# Fitting a minibinder to a YCII-related protein

How can a small helical protein complement a surface that mixes oily side chains with charged ones? That is the problem posed by this site on a YCII-related domain-containing protein from Pseudomonadota, where phenylalanine, methionine and proline lie among lysines and an aspartate. Covering nonpolar surface is generally favorable, but taking water away from a charge has a cost.

Target sequence: MFNVYLTFAENKALAAEFMQGHKDWIKQGVEEGVFLMVGSIKPSDDNPKAGGFIMAFNLSYDALVEKVNQDPFVIHKVVQAEIYEVTPNQLDDRLAFLMPAQN

Starting binder, 88 residues: SLSERLKAVGERQVERVERRLAEVRARYARSGSAADKAEIEGLIGLIFYAQVLWGLVWDAGDNEKELRDIEKALDKLRDKIEEFIRNN

Predicted structure:
């Protein structure tokens, strides 16, 4: 599985222009069954980080890179993506399907 | 400062949409109505935009030009949220 962080980049001022395309891209990833969860990083004084977060699964790293590069926010440099491959070691029973040995 | 004021503005707009979304989701759980479902979908669209603008305030730091541009977008979003809720 993968954790994807979307952080603001050089053309962040164009966010409003590409927002609909970004939302359509998110919807497509959820419908394809490869975006498990999509959300927004909540900033605070203790942790002033802002941006988006995607938990992706059921695809290869190379397929995920290709998919992320199709996000209008990434294409137009509204955001940049950081992708971390994560091996689940312990999980709540509700998330057992993420374990490689069980799948 | 402008930064601190806009952080508070953005937070309030996100919270406004979150509260309405929670209310409509609770109503939809009881009603199953197409009108409640459509309102939920519209509120999800608004919350994405609100979260992006709030994030942009935090990312701007003390950059006054960026903050002024974001302020204009926050004002427009406030009007859209008020109109959407009024019409539903």
């Amino acid at each position: 599985m993968f954790n994807v962080y979307l952080t603001f980049a050089e053309n962040k001022a164009l966010a409003a222009e590409f927002m609909q395309g970004h939302k359509d891209w998110i919807k497509q990833g959820v419908e394809e069954g490869v975006f498990l969860m999509v959300g927004s990083i909540k900033p605070s004084d203790d942790n002033p980080k802002a941006g988006g977060f995607i938990m992706a699964f059921n695809l290869s790293y190379d397929a995920l890179v290709e998919k992320v590069n199709q996000d209008p926010f990434v294409i137009h440099k509204v955001v940049q993506a950081e992708i971390y491959e994560v091996t689940p070691n312990q999980l709540d029973d509700r998330l057992a399907f993420l374990m490689p040995a069980q799948n | 400062s402008l930064s601190e004021r806009l952080k508070a503005v953005g937070e309030r707009q996100v919270e406004r949409v979150e509260r309405r979304l929670a209310e409509v989701r609770a109503r939809y759980a009881r009603s199953g109505s197409a009108a409640d479902k459509a309102e939920i979908e519209g509120l999800i669209g608004l919350i994405f935009y609100a979260q992006v603008l709030w994030g942009l305030v935090w990312d701007a730091g003390d950059n006054e030009k960026e903050l002024r541009d974001i302020e204009k977008a926050l004002d427009k979003l406030r009007d859209k949220i008020e109109e959407f809720i009024r019409n539903n």

The structures here are computed rather than measured, so read every effect on binding as a prediction. Each mutant is made from the running best, initially the starting binder.

## The second helix

Binder Gln51, on the second helix, rests against target Ser40. Is Q51K predicted to bind better than the running best, worse, or the same?

About the same, so Gln51 stays. Lysine also lies against Ser40, and its charge seems to add little.

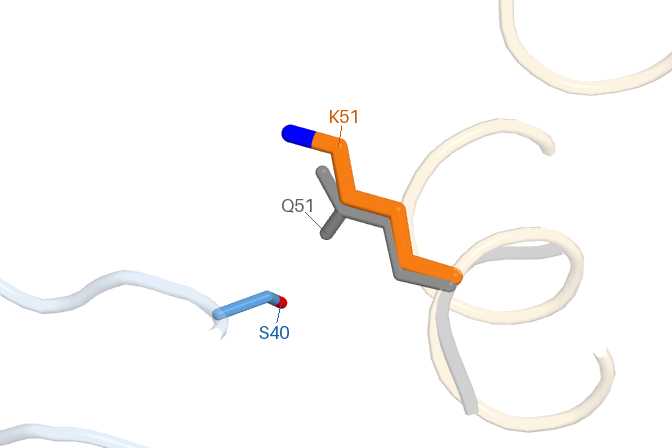
Q51K beside target Ser40, with the old side chain gray, the new one orange and the target blue. These views use one predicted model apiece and draw its polar contacts as dashes; the text counts only contacts that most of the models share.

Binder Tyr49 contacts target Ala16 and Met19. Is Y49E an improvement on the running best?

Yes, a large predicted improvement, and it is carried forward. Glu49 gives up Ala16, keeps Met19 and forms a salt bridge with target Lys23. That pairing probably drives the gain, even though binder Lys80 now sits near the same positive charge.

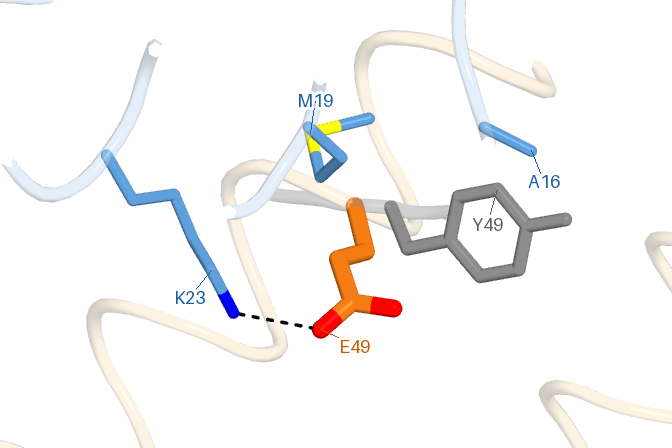
Y49E with target Ala16, Met19 and Lys23.

Binder Trp58 spreads across a target loop at Pro43, Ser44, Asp45 and Pro48. Would a colleague be justified in expecting W58M to bind more poorly?

Yes, predicted binding is far poorer. Met58 reaches only Pro43, which binder Trp54 stops touching, although binder Gln51 gains a hydrogen bond to target Ser40. A slender chain apparently cannot stand in for the broad indole ring.

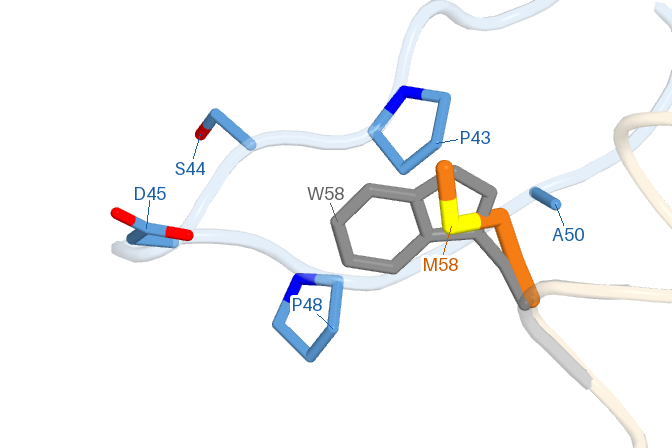
W58M with target Pro43, Ser44, Asp45 and Pro48.

## The flanking helices

Binder Lys7, on the first helix, has no lasting contact with the target. Before K7Y goes on an order sheet, does it hurt binding?

Yes, modeled binding suffers greatly. Tyr7 only grazes target Lys42 and Pro43, while binder Trp54 loses Pro43 and binder Trp58 loses target Asp45. Disturbed loop packing may outweigh the new hydrogen bonds from binder Gln51 to target Ser40 and from Trp58 to the backbone of target Pro48.

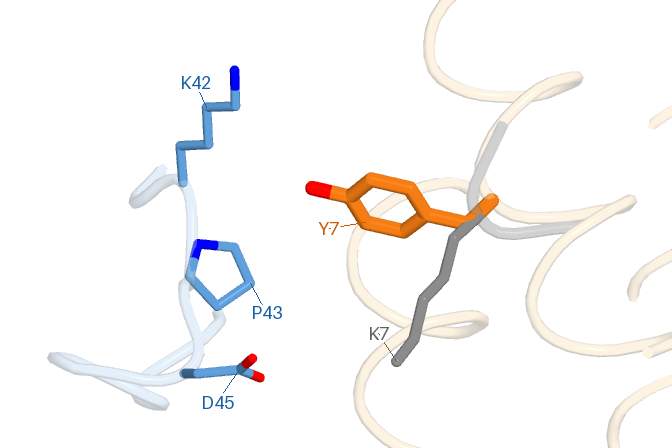
K7Y with target Lys42, Pro43 and Asp45.

Binder Glu66, on the third helix, makes a salt bridge with target Lys12. Does E66K come out better, worse or the same?

Far worse, by prediction. Lys66 places a positive charge near Lys12, presumably turning attraction into repulsion.

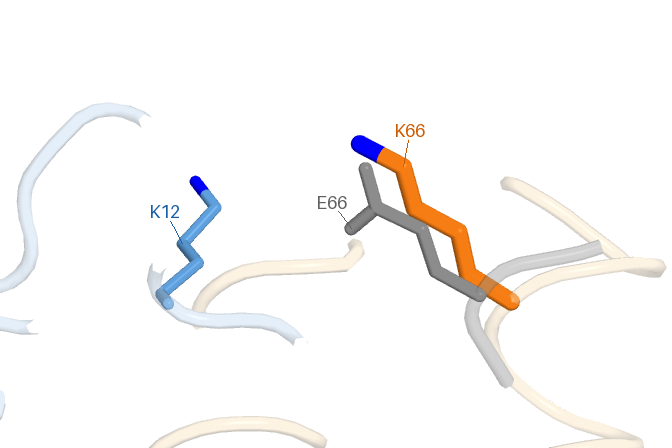
E66K with target Lys12.

## Across the target's loops and helices

Back on the second helix, binder Trp58 covers target Pro43, Ser44, Asp45 and Pro48. Does W58S improve on the running best?

No, it is predicted to be a long step backward. Ser58 retains only Pro43 and is probably too small to cover the loop. Elsewhere, binder Phe48 trades target Val38 for His22.

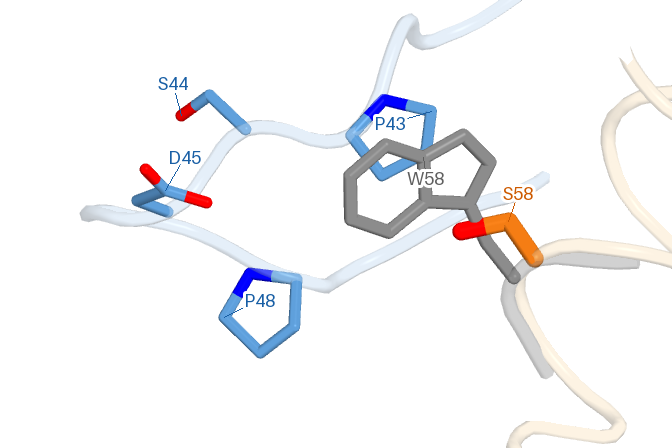
W58S with target Pro43, Ser44, Asp45 and Pro48.

Binder Phe48 leans on target Lys23, Ile26 and Val38. Is it true that F48I binds more poorly?

No, it is predicted to bind more strongly, and it joins Y49E in the running best. Ile48 keeps Lys23 and Ile26 but lets go of Val38. A compact, branched side chain may fit more comfortably, though the contacts alone do not explain the gain.

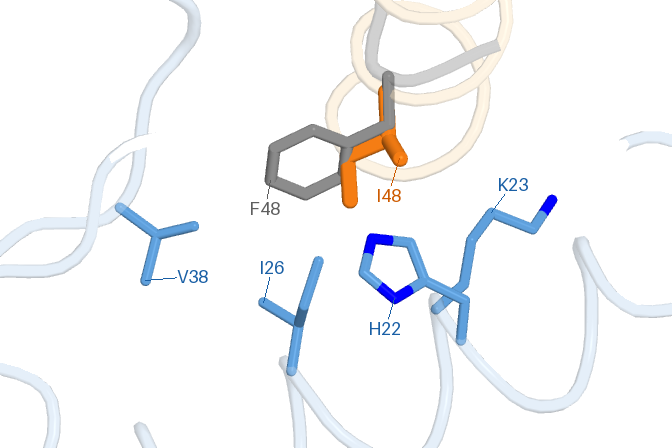
F48I with target His22, Lys23, Ile26 and Val38.

Binder Glu49 lies against target Met19 and Lys23, pairing with the lysine's charge. Would ordering E49W cost any binding?

Yes, computed binding suffers. Trp49 touches both residues but cannot make the salt bridge. That loss likely outweighs any relief from binder Lys80 no longer being near Lys23.

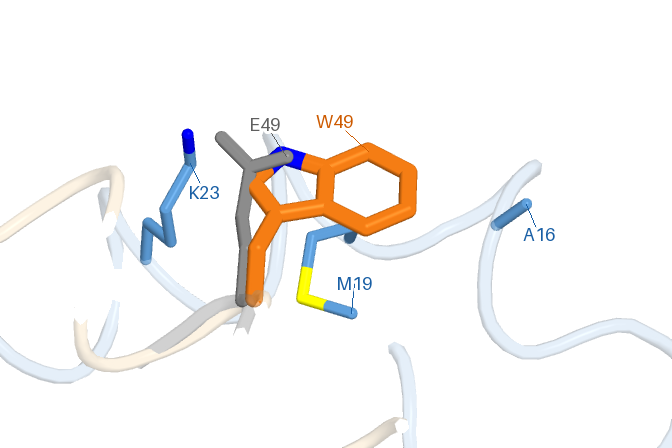
E49W with target Ala16, Met19 and Lys23.

Binder Trp58 still spans target Pro43, Ser44, Asp45 and Pro48. Is W58L better than the running best, worse, or the same?

Worse, in the prediction. Like methionine and serine, leucine holds only Pro43, suggesting that hydrophobicity without breadth is not enough.

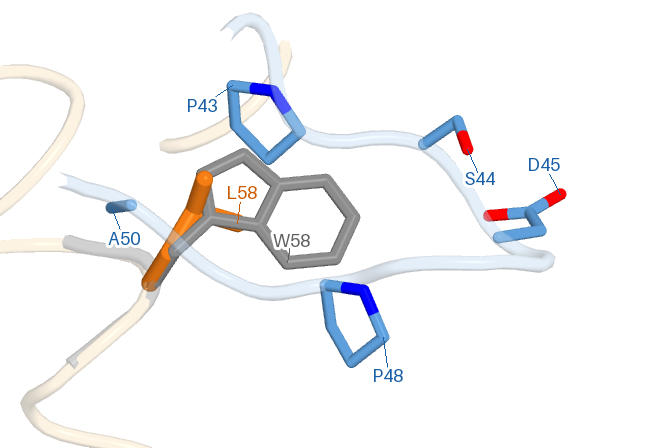
W58L with target Pro43, Ser44, Asp45 and Pro48.

Binder Gly45, on the second helix, just brushes target Lys23. Is G45D an improvement?

No, predicted binding is on par, and glycine stays. Asp45 settles against Lys23 without forming a salt bridge, so mere proximity of opposite charges seems insufficient.

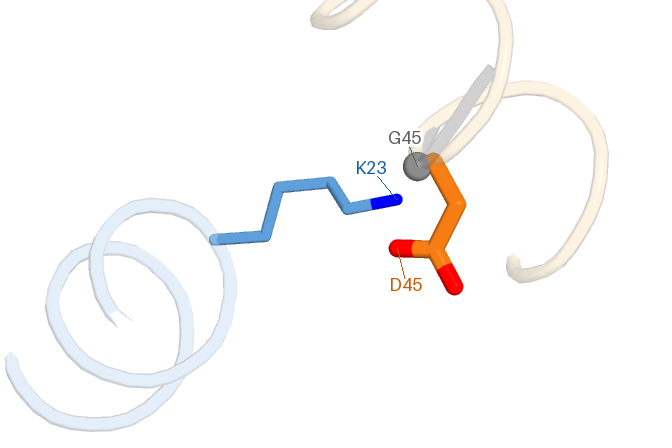
G45D with target Lys23.

## Beside the target's strands

Binder Gly55 makes only glancing contact with target Phe8 and Ala50. Suppose a colleague thinks G55Y binds more poorly: do the predictions agree?

Yes, by a wide margin. Tyr55 meets target Phe8, Ser40, Ile41, Pro43, Ala50 and Gly51, hydrogen bonding to Ser40 and the Ile41 backbone. Binder Gln51 also gains a hydrogen bond to Ser40. These additions do not explain the loss; perhaps the ring crowds a spot where glycine allows close approach.

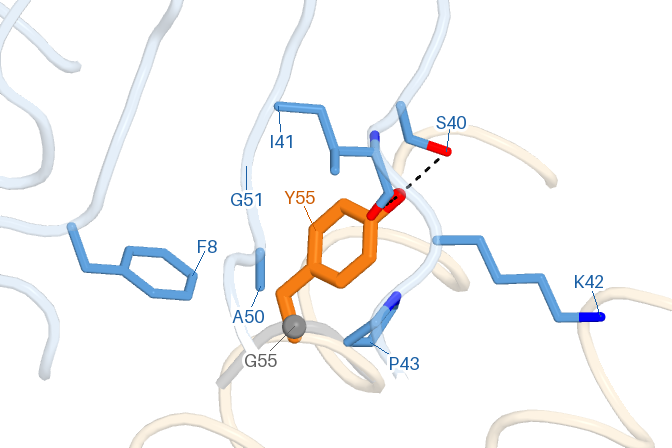
G55Y with target Phe8, Ser40, Ile41, Pro43, Ala50 and Gly51.

Binder Gln51 sits against target Ser40. If Q51H is up for ordering, should we expect it to harm binding?

No, it is computed to be essentially neutral, and Gln51 remains. Histidine keeps the Ser40 contact, as lysine does, which suggests a tolerant position.

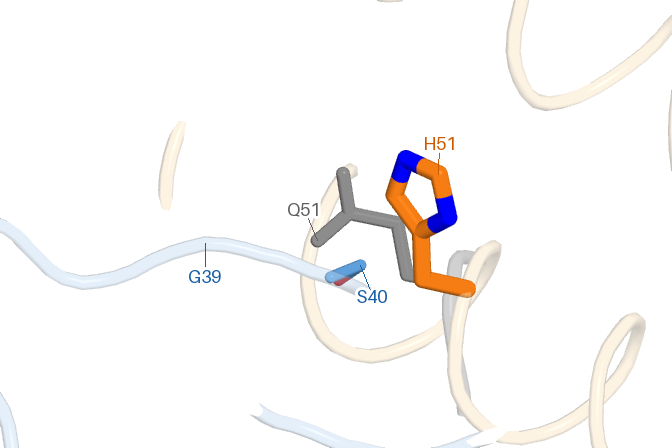
Q51H with target Gly39 and Ser40.

## The third helix

Binder Lys80 lies near the like charge of target Lys23. Does K80D make binding better, worse or no different?

Far worse, as predicted here. The mutant cannot be placed reliably on the target, so no contacts explain the result. Aspartate is a poor helix former and might unsettle the binder itself.

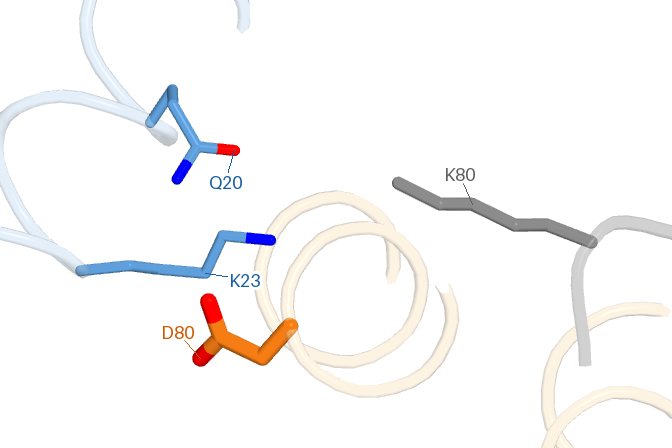
K80D laid onto the earlier design's pose, with target Gln20 and Lys23.

Binder Ala73 makes no consistent contact with the target. Is A73L an advance on the running best?

Yes, a predicted improvement, kept alongside Y49E and F48I. Leu73 reaches target Ala16, probably helping by covering nonpolar surface that alanine is too short to touch.

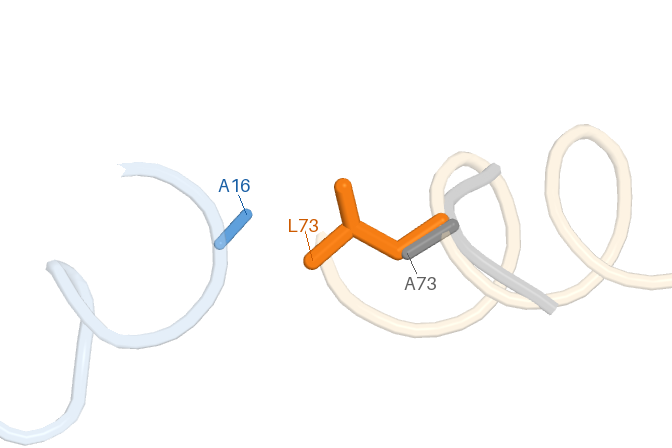
A73L with target Ala16.

## Around target Phe8 and Met19

Binder Val52 nestles among target Phe8, Met19 and Phe73. Would a colleague's claim that V52F weakens binding hold up?

Yes, modeled binding is weaker. Phe52 adds target Ala15 and Val78, but binder Ile48 loses target Ile26 and binder Leu73 loses target Ala16. The larger ring may wedge the surfaces apart.

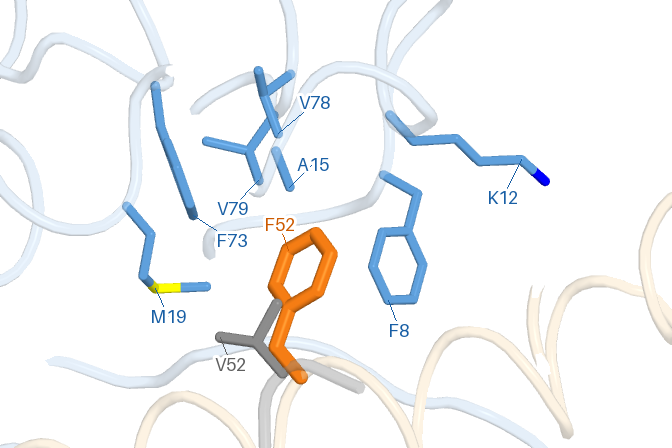
V52F with target Phe8, Ala15, Met19, Phe73 and Val78.

Binder Glu49 touches target Met19 and forms its salt bridge with target Lys23. Before we order E49Q, does it hurt binding?

Yes, predicted binding drops sharply. Gln49 keeps only Met19, the binder shifts on the target, and binder Trp58 loses target Asp45. Since glutamine is nearly glutamate's shape, the missing charge is the likely cause.

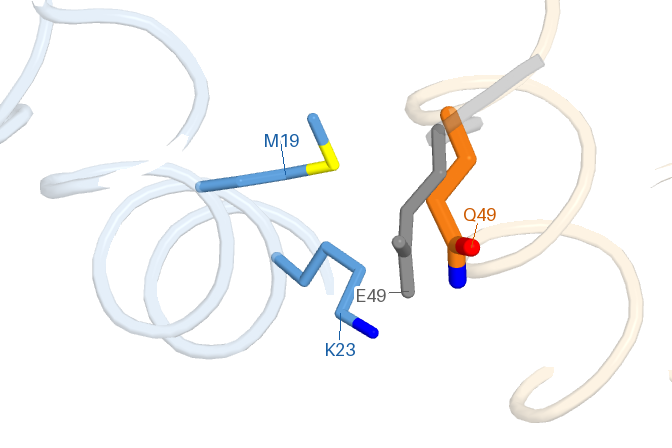
E49Q with target Met19 and Lys23.

Binder Leu56 presses against target Phe8 and Lys12. Is L56Y better, worse or level with the running best?

Far worse in predicted binding. No dependable bound arrangement emerges, so it is only a guess that tyrosine is too bulky here.

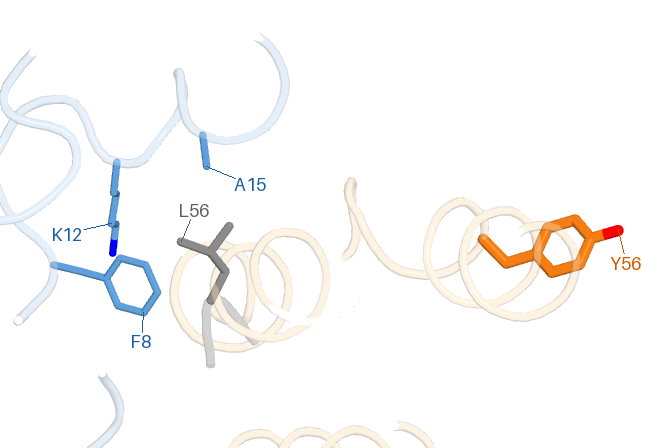
L56Y laid onto the earlier design's pose, with target Phe8, Lys12 and Ala15.

## The whole interface

The best design overall carries F48I, Y49E and A73L. Its interface is modeled with confidence, and it is predicted to bind far better than the start.

Final sequence: SLSERLKAVGERQVERVERRLAEVRARYARSGSAADKAEIEGLIGLIIEAQVLWGLVWDAGDNEKELRDIEKLLDKLRDKIEEFIRNN

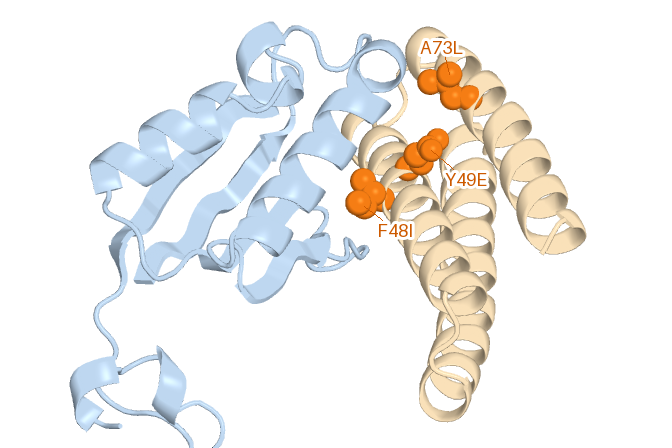
The final complex, with the target pale blue, the binder pale orange and side chains that differ from the start as orange spheres.

The predictions favor a second helix that combines fitted nonpolar side chains with well-placed acids. Binder Ile48 meets target Lys23 and Ile26, binder Val52 and Leu56 surround target Phe8, and binder Trp54 and Trp58 cover the loop around target Pro43, with position 58 apparently needing a broad ring. From the third helix, binder Leu73 extends the nonpolar contact to target Ala16.

For the target's lysines, the predictions favor negative partners: binder Glu49 for Lys23, and binder Glu66 for Lys12, which also pairs with the untested binder Asp59. Binder positions 45 and 51 tolerate the polar replacements tried. The changes to avoid in the binder are removing the acid at 49, reversing the charge at 66, shrinking Trp58, placing aspartate at 80, and introducing large aromatic rings at 7, 52, 55 or 56, even where they add contacts.